Reading a minibinder's interface with a poly [ADP-ribose] polymerase

The surface this binder covers is mostly helical, with nonpolar and charged side chains lying close together and strands and a loop at its edges. It belongs to a poly [ADP-ribose] polymerase from Bdelloidea, possibly a single domain of the protein.

The target: MRFTLLRETEEYNSIVTKFNEAMTGKYTEIVRIERIQNETWYMQYLTHHLEFKSRLGMDTEQRLYHGSTKEAADDIVKSWFNRSFAGVNGTVYGVGVYFSSNAAYSHGYARPNENGERNMFVARVLVGKTTPGSSSMKTPPTGSDSTTDGKHIFVTYHDVQAYAEYLITYK

The starting design, an 80-residue minibinder: DKENERILNRLERRIAKAENKKFRKRARKWLRESREEFKDARETGRLSPKMLRPLVRIFERIMNRLLDKNEKEEKKRRGQ

In silico complex, binder last:
């Protein structure tokens, strides 16, 4: 289910404010922001969030960006971040699904459609124990949950490590 | 709803009895955050009541496992 946010709400404005930390001057308008609701994936994500906290003794959740084409975005809303998206946004830090704390980095993968519209998810991501990634990795090393560039890029390898909370359509 | 609140209140009371201050502080924080998450999910319609109940039961099992482990560690320290 997709629910378009009203522009005058705090929910909408907080997303725009955070997005603009990196995206000021890189787009002309926000077309819409949608809250993505999927009860099955949300329950699974929250369960894994609790399990990660229990195992690690700390909360490793981060809110991160994922840019995509419209077609990939529609598929992610339907089928979530599955392994078929591994390597689509790069492979330098591993062959998995790429997320960044820097929206400007993710913007490079948000290719415009024929109407000039671009697509960027705001996702909740369980990064867990991270380790430096490499292009030969198809899974994280034993004992790690994600791989990273050491700065702002996190690569996940399991569907329920991320929850696509919002989708920003912009141009 | 009433049953979910009974579960969470029982966890709160059990956490309060933990002797390890760091564990108790962390467990209280997680309980508080989870109460807020469950409330938000219900109020926004992200989870139906049918799905919220099993989630609260899963949370209870995880928290009790952590509490059981902490109590064993406390006994071991006292038994030395």

The binder meets the target with its second and third helices and the loop between them. Residues below are the binder's unless called the target's. Nothing here is measured in a lab: every structure and outcome is a computed prediction.

Hypothetically, would E37F/S48K/F59V make the starting design worse or better at binding? Far worse, by prediction. Glu37, on the second helix, has a hydrogen bond to the target's Tyr42 and a salt bridge to its Arg124. Loop residue Ser48 hydrogen-bonds to the target's Glu39, and Phe59, on the third helix, rests against its Leu50. The variant cannot be placed reliably, so we cannot tell which change does the damage.

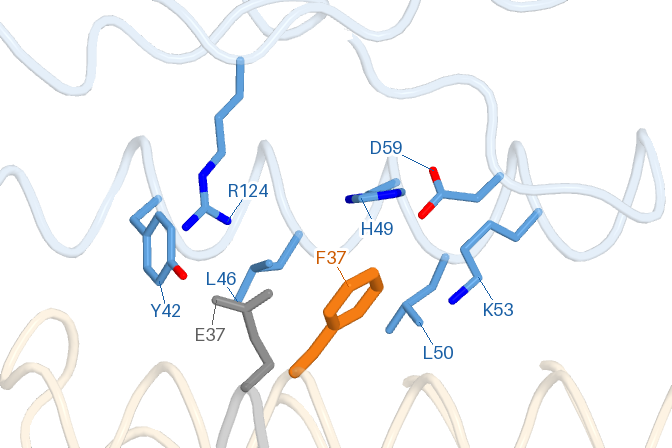
E37F near the target's Tyr42, Leu46 and Arg124, with the old side chain gray, the new one orange and target residues blue. Here and below, any dashes link polar atoms that lie close in one sampled model; the text follows the consensus of the predictions, so the two can differ.

Suppose we claim that A41S/L47I/I58S would impair recognition of the target. True? Not true; predicted recognition stays about steady. In the loop, Ile47 keeps the leucine's contacts with the target's Glu39, Tyr42 and Met43. Ser41 sits more snugly against the target's Tyr42, while Ser58 only grazes its Thr47, where isoleucine fitted closely. Small gains and losses may cancel. The starting design remains the running best.

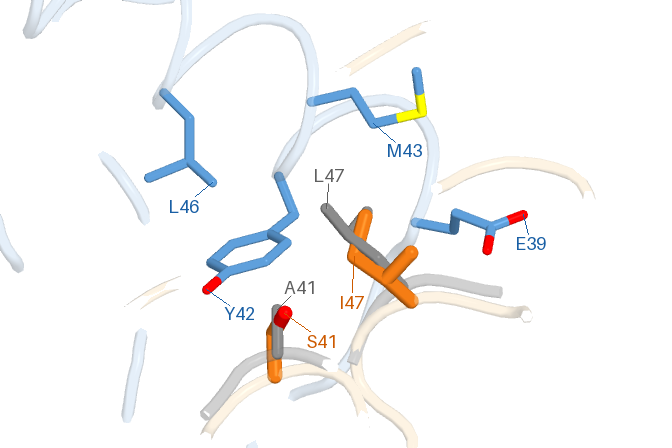
L47I and A41S beside the target's Glu39, Tyr42, Met43 and Leu46.

What happens to binding if we go with R26G/E37K/L47K? It is predicted to get far weaker. Arg26 only brushes the target's Gly57, but Lys37 reverses a charge paired with the target's Arg124, and Lys47 brings charge to a largely nonpolar contact. Either could hurt, though no dependable complex emerges to confirm it.

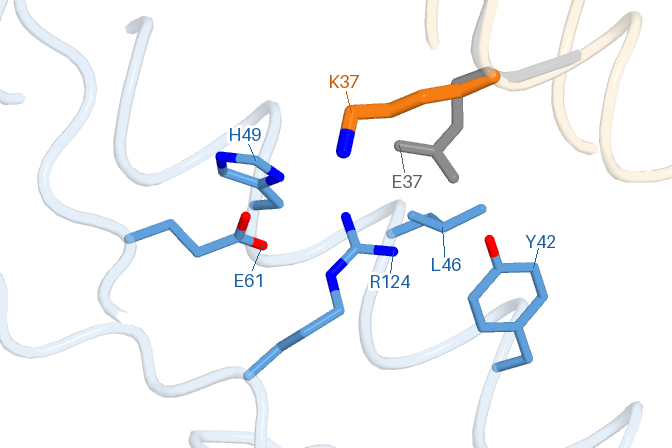
E37K, laid onto the earlier design's pose, near the target's Tyr42, Leu46 and Arg124.

Does A41I make this a better binder? Yes, the prediction says it does. Ala41, on the second helix, just reaches the target's Tyr42; isoleucine lightly touches its Leu46 too. Glu37 loses its hydrogen bond and Trp30 its contact with the target's Gly57, while Glu33 is no longer close to the target's like-charged Asp59. Extra nonpolar cover may help, though these contacts explain the gain only partly. This becomes the running best.

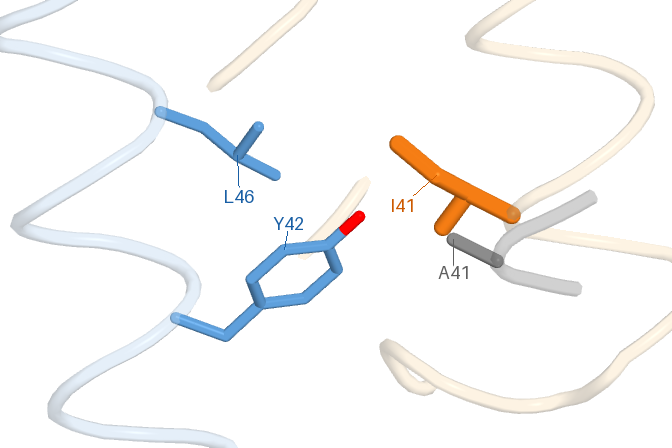
A41I beside the target's Tyr42 and Leu46.

Does K22E undermine what the running best already does well? No, it keeps pace in the prediction. Neither lysine nor glutamate at this second-helix position has a lasting contact with the target, which probably explains why reversing the charge matters so little. The change is not kept.

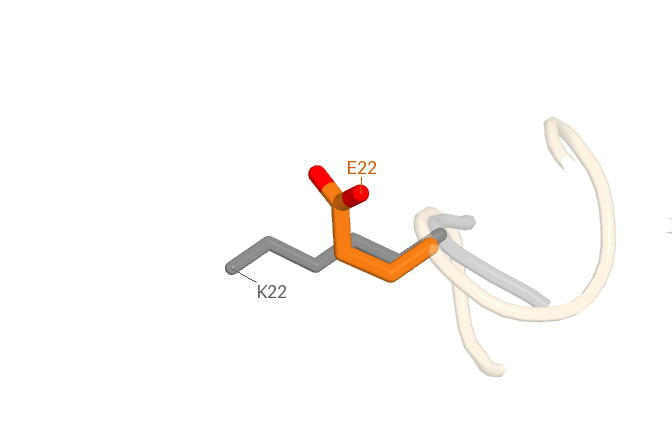
K22E, with no target residue close enough to draw.

Might the W30F variant be expected to bind more poorly? No; it should bind better. Phenylalanine lies against the target's Leu50, Lys53 and Ser54, just as tryptophan does on this stretch of the second helix. The smaller ring may fit more comfortably, but the unchanged partners do not tell us why. W30F joins A41I in the running best.

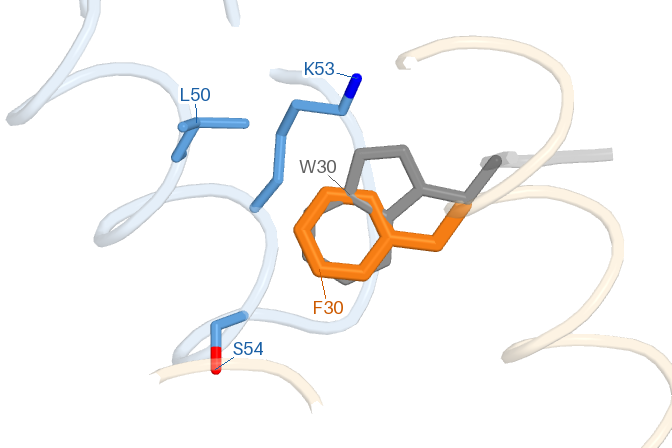
W30F against the target's Leu50, Lys53 and Ser54.

Would S34D make binding worse or better? Worse, according to the prediction. Ser34, a helical turn from Phe30, skims the target's Leu50 and Lys53. Aspartate forms a salt bridge with that lysine, and some other contacts appear, but Phe30 loses the target's Leu50 and Ser54, and Leu47 loses its Leu46. The new charge pair seems to cost more in packing than it returns.

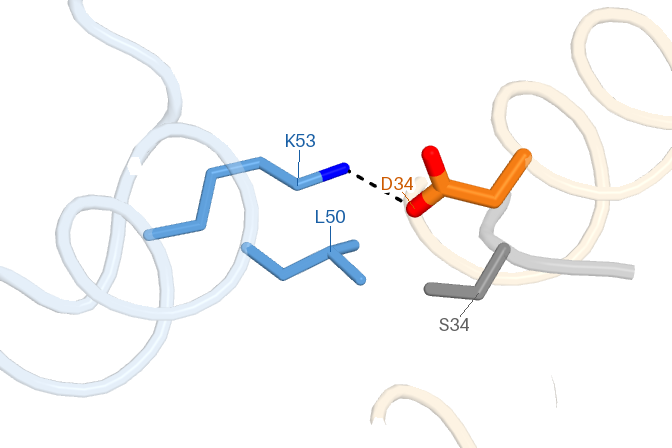
S34D beside the target's Leu50 and Lys53.

Is it true that R46P/L47V/L55A would impair recognition? True, predicted recognition is greatly impaired. Loop residue Arg46 forms salt bridges with the target's Glu11 and Glu165; proline keeps only a contact with its Tyr42. Val47 no longer reaches the target's Met43 and Leu46, and Ala55, on the third helix, scarcely meets them. A new salt bridge from Lys50 to the target's Glu39 does not compensate. Charge pairing and nonpolar bulk go together, so we cannot divide the blame.

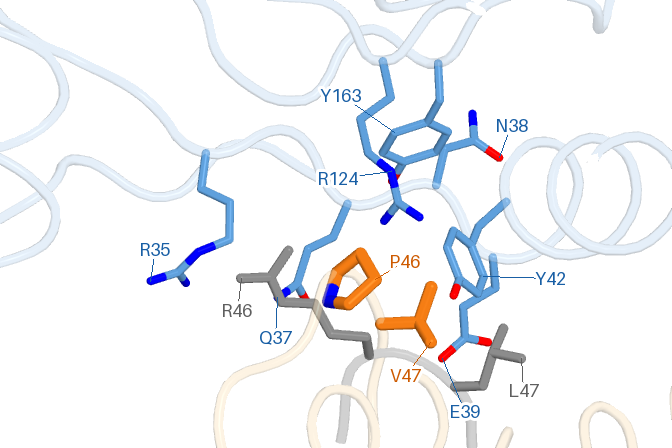
R46P and L47V near the target's Arg35, Gln37, Glu39 and Tyr42.

And if we go with L47N alone? Predicted binding gets far weaker. Leucine nestles among the target's Glu39, Tyr42, Met43 and Leu46; asparagine retains only the tyrosine. Its neighbors suffer too: Arg46 loses its salt bridge to the target's Glu165, and Ser48 a hydrogen bond to its Glu39. The two side chains are similar in size, so the inference is that a nonpolar one is needed to seat this loop.

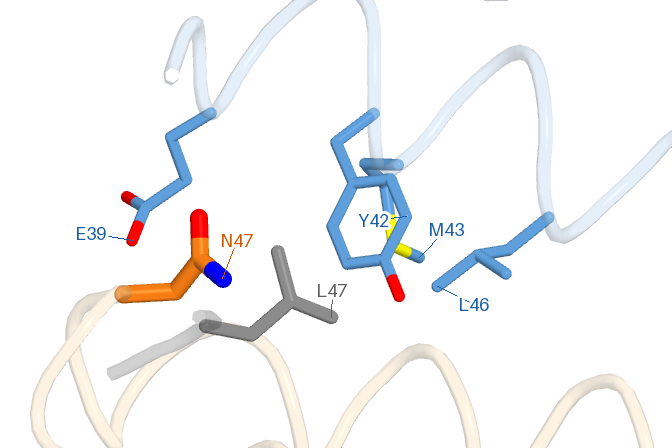
L47N among the target's Glu39, Tyr42, Met43 and Leu46.

Does R57K give us a better binder? No, it is predicted to be about the same. This third-helix position keeps its positive charge, and neither side chain engages the target consistently. Arg57 stays.

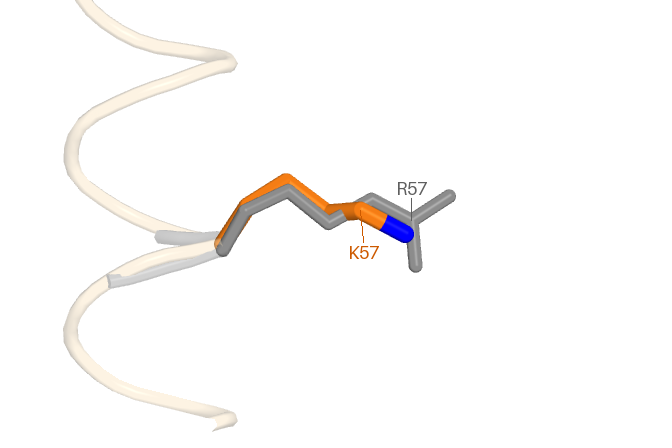
R57K, with no target residue near enough to show.

Does F59Y undermine the running best? Yes, by prediction it does. Tyrosine still meets the target's Leu50, but Phe30 loses that leucine and the target's Ser54, and Leu47 loses its Leu46, despite contacts gained by Arg26 and Glu37. The added hydroxyl may be awkward in these nonpolar surroundings and shift the helices. Notice that S34D costs the same contacts.

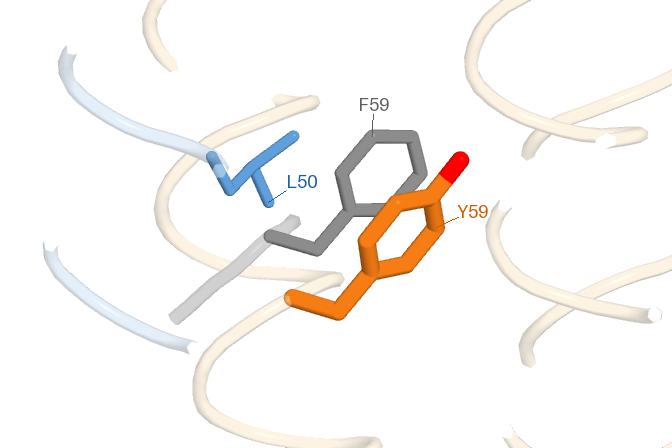
F59Y beside the target's Leu50.

Should we expect E36Q/E37A/P54R to bind more poorly? No; it should bind better. Position 36 has no regular target partner before or after. Ala37 gives up the salt bridge to the target's Arg124, and Arg54 meets the target's Met43 more lightly than proline does. The contacts do not explain the gain. Removing a proline could steady the third helix, and a more positive binder might suit the target's nearby glutamates, but neither idea is tested alone. All three changes enter the running best.

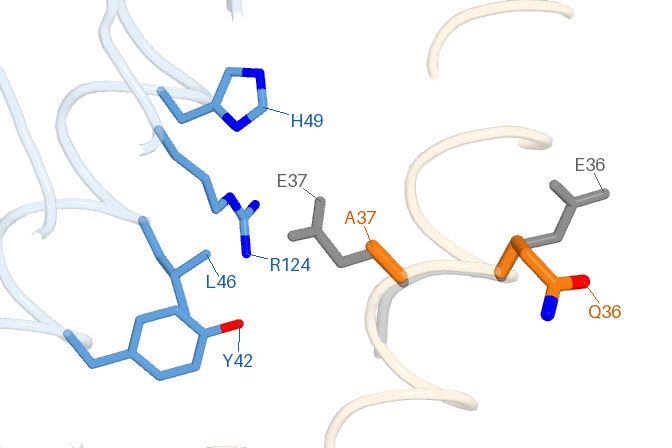
E37A and E36Q near the target's Tyr42, Leu46, His49 and Arg124.

Hypothetically, is R46N/I58R/F59I worse or better at binding? Far worse, the prediction says, with no trustworthy placement on the target. Asparagine cannot replace Arg46's salt bridges, Arg58 puts charge where isoleucine meets the target's Thr47, and Ile59 removes the ring beside its Leu50. Any of these might contribute.

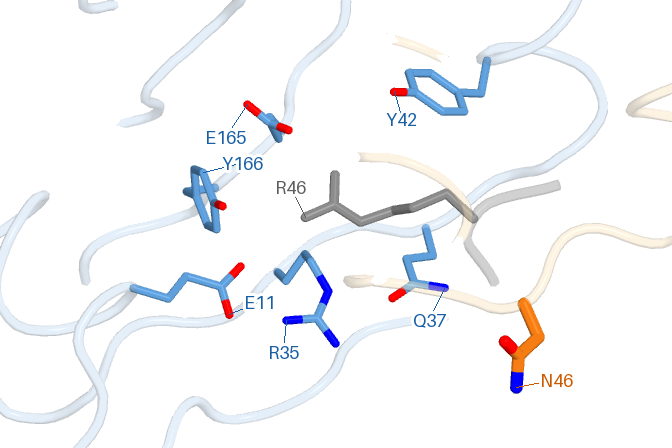
R46N, laid onto the earlier design's pose, near the target's Glu11, Arg35, Tyr42 and Glu165.

Someone says R46Q/L55Q/I62V would impair recognition. True? True, and the predicted loss is large. Gln46 still lies against the target's Gln37 and Tyr42 but has no salt bridges. Gln55 keeps the target's Met43 and Leu46 while losing its Leu50. Further along the third helix, Val62 only grazes that leucine, which Ile62 meets firmly. The interface appears to loosen at both ends.

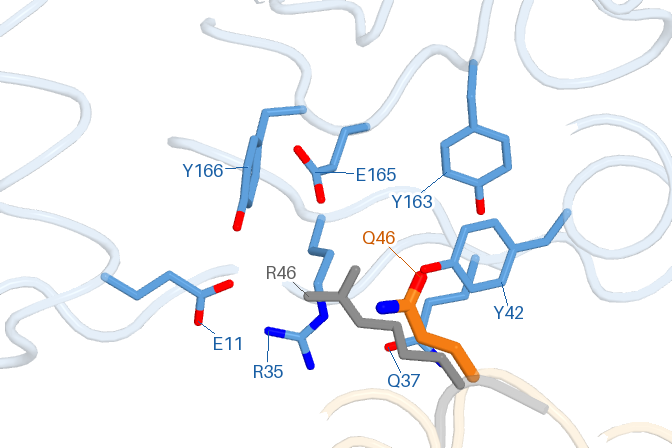
R46Q near the target's Glu11, Gln37, Tyr42 and Glu165.

What happens to binding with G79K? Nothing really; the prediction is roughly unchanged. This position lies in the binder's tail, where neither residue holds on to the target, and the change is not carried forward.

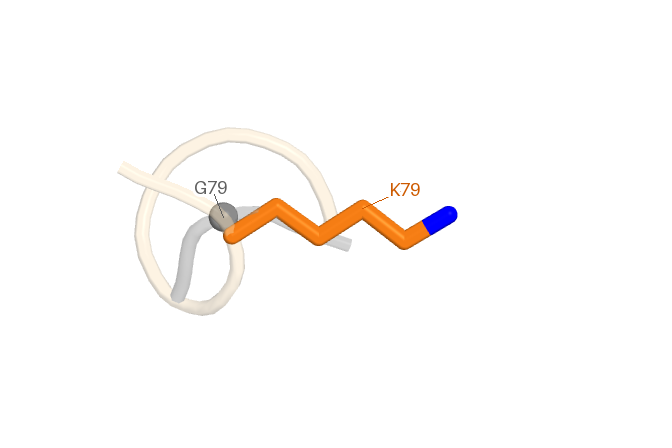
G79K, with no target residue within drawing range.

Does R26E/L47T/L55N make a better binder? No, a far worse one is predicted, and its position on the target is uncertain. Besides reversing the charge at peripheral Arg26, it puts smaller or more polar side chains in place of both leucines that cover the target's Met43 and Leu46. That fits the lesson of L47N, though no single change is isolated here.

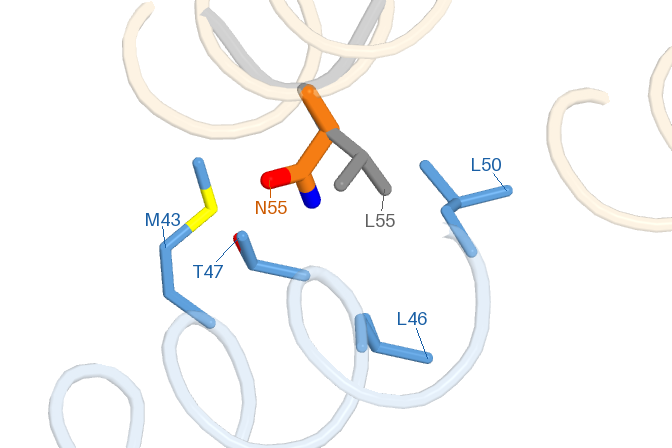
L55N, laid onto the earlier design's pose, beside the target's Met43, Leu46, Thr47 and Leu50.

Does M51N undermine what the running best does well? No, predicted binding keeps pace. Met51, early in the third helix, leans on the target's Glu39 and Met43; asparagine instead hydrogen-bonds to that glutamate. With a polar partner available, the trade seems about even. Met51 stays.

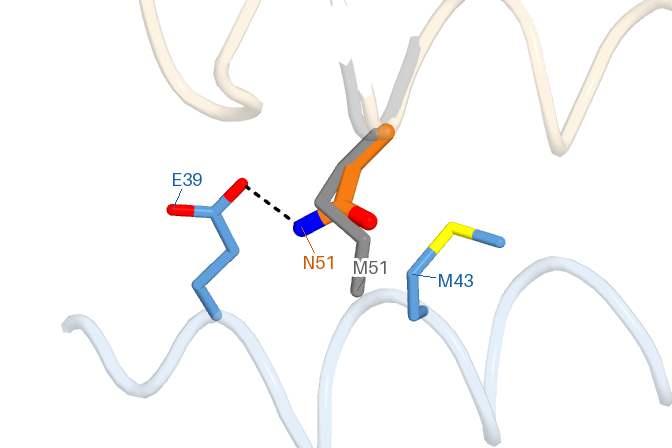
M51N beside the target's Glu39 and Met43.

Might E33N/R46S/F59V be expected to bind more poorly? Yes, far poorer binding is expected. The changes remove the charges that pair Glu33 with the target's Lys53 and Arg46 with its glutamates, and shrink the side chain facing its Leu50. No convincing complex forms, so their separate effects remain unknown.

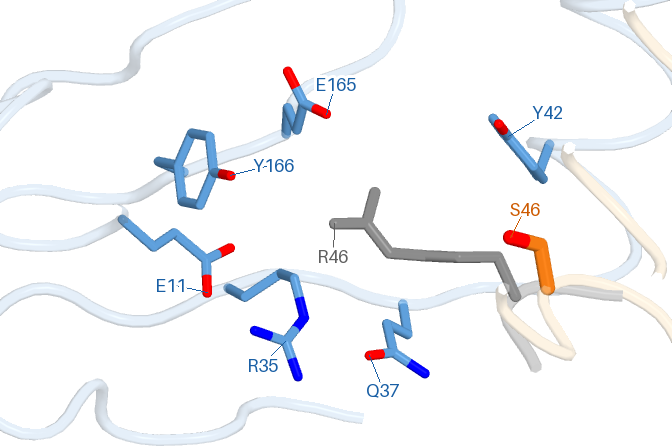
R46S near the target's Glu11, Arg35, Tyr42 and Glu165.

The best design overall carries W30F/E36Q/E37A/A41I/P54R. It is predicted to bind far better than the start, with a confidently modelled interface.

Its sequence: DKENERILNRLERRIAKAENKKFRKRARKFLRESRQAFKDIRETGRLSPKMLRRLVRIFERIMNRLLDKNEKEEKKRRGQ

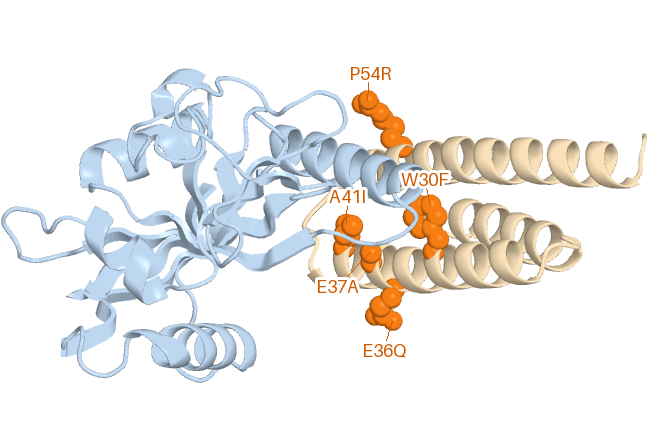
The whole final complex, with the target pale blue, the binder pale orange and side chains that differ from the start as orange spheres.

So what does this target want? The predictions favor nonpolar cover along its helix from Tyr42 to Leu50. Binder position 47 needs a side chain such as leucine, with isoleucine tolerated in one combination. Leu55 and Ile62 extend that cover, and isoleucine beats alanine at 41. Beside the target's Leu50, phenylalanine is preferred to tryptophan at 30 and to tyrosine at 59. Positions 51 and 58 appear more forgiving.

Around this core, the predictions favor keeping Arg46 for the target's Glu11 and Glu165, Ser48 for its Glu39 and Glu33 for its Lys53, although these positions, like 55 and 62, are only ever changed in company. Glu37's salt bridge appears dispensable. Avoid polar replacements for the loop's leucine, stripping several central contacts at once, and adding a charge such as Asp34 at the expense of neighboring nonpolar packing.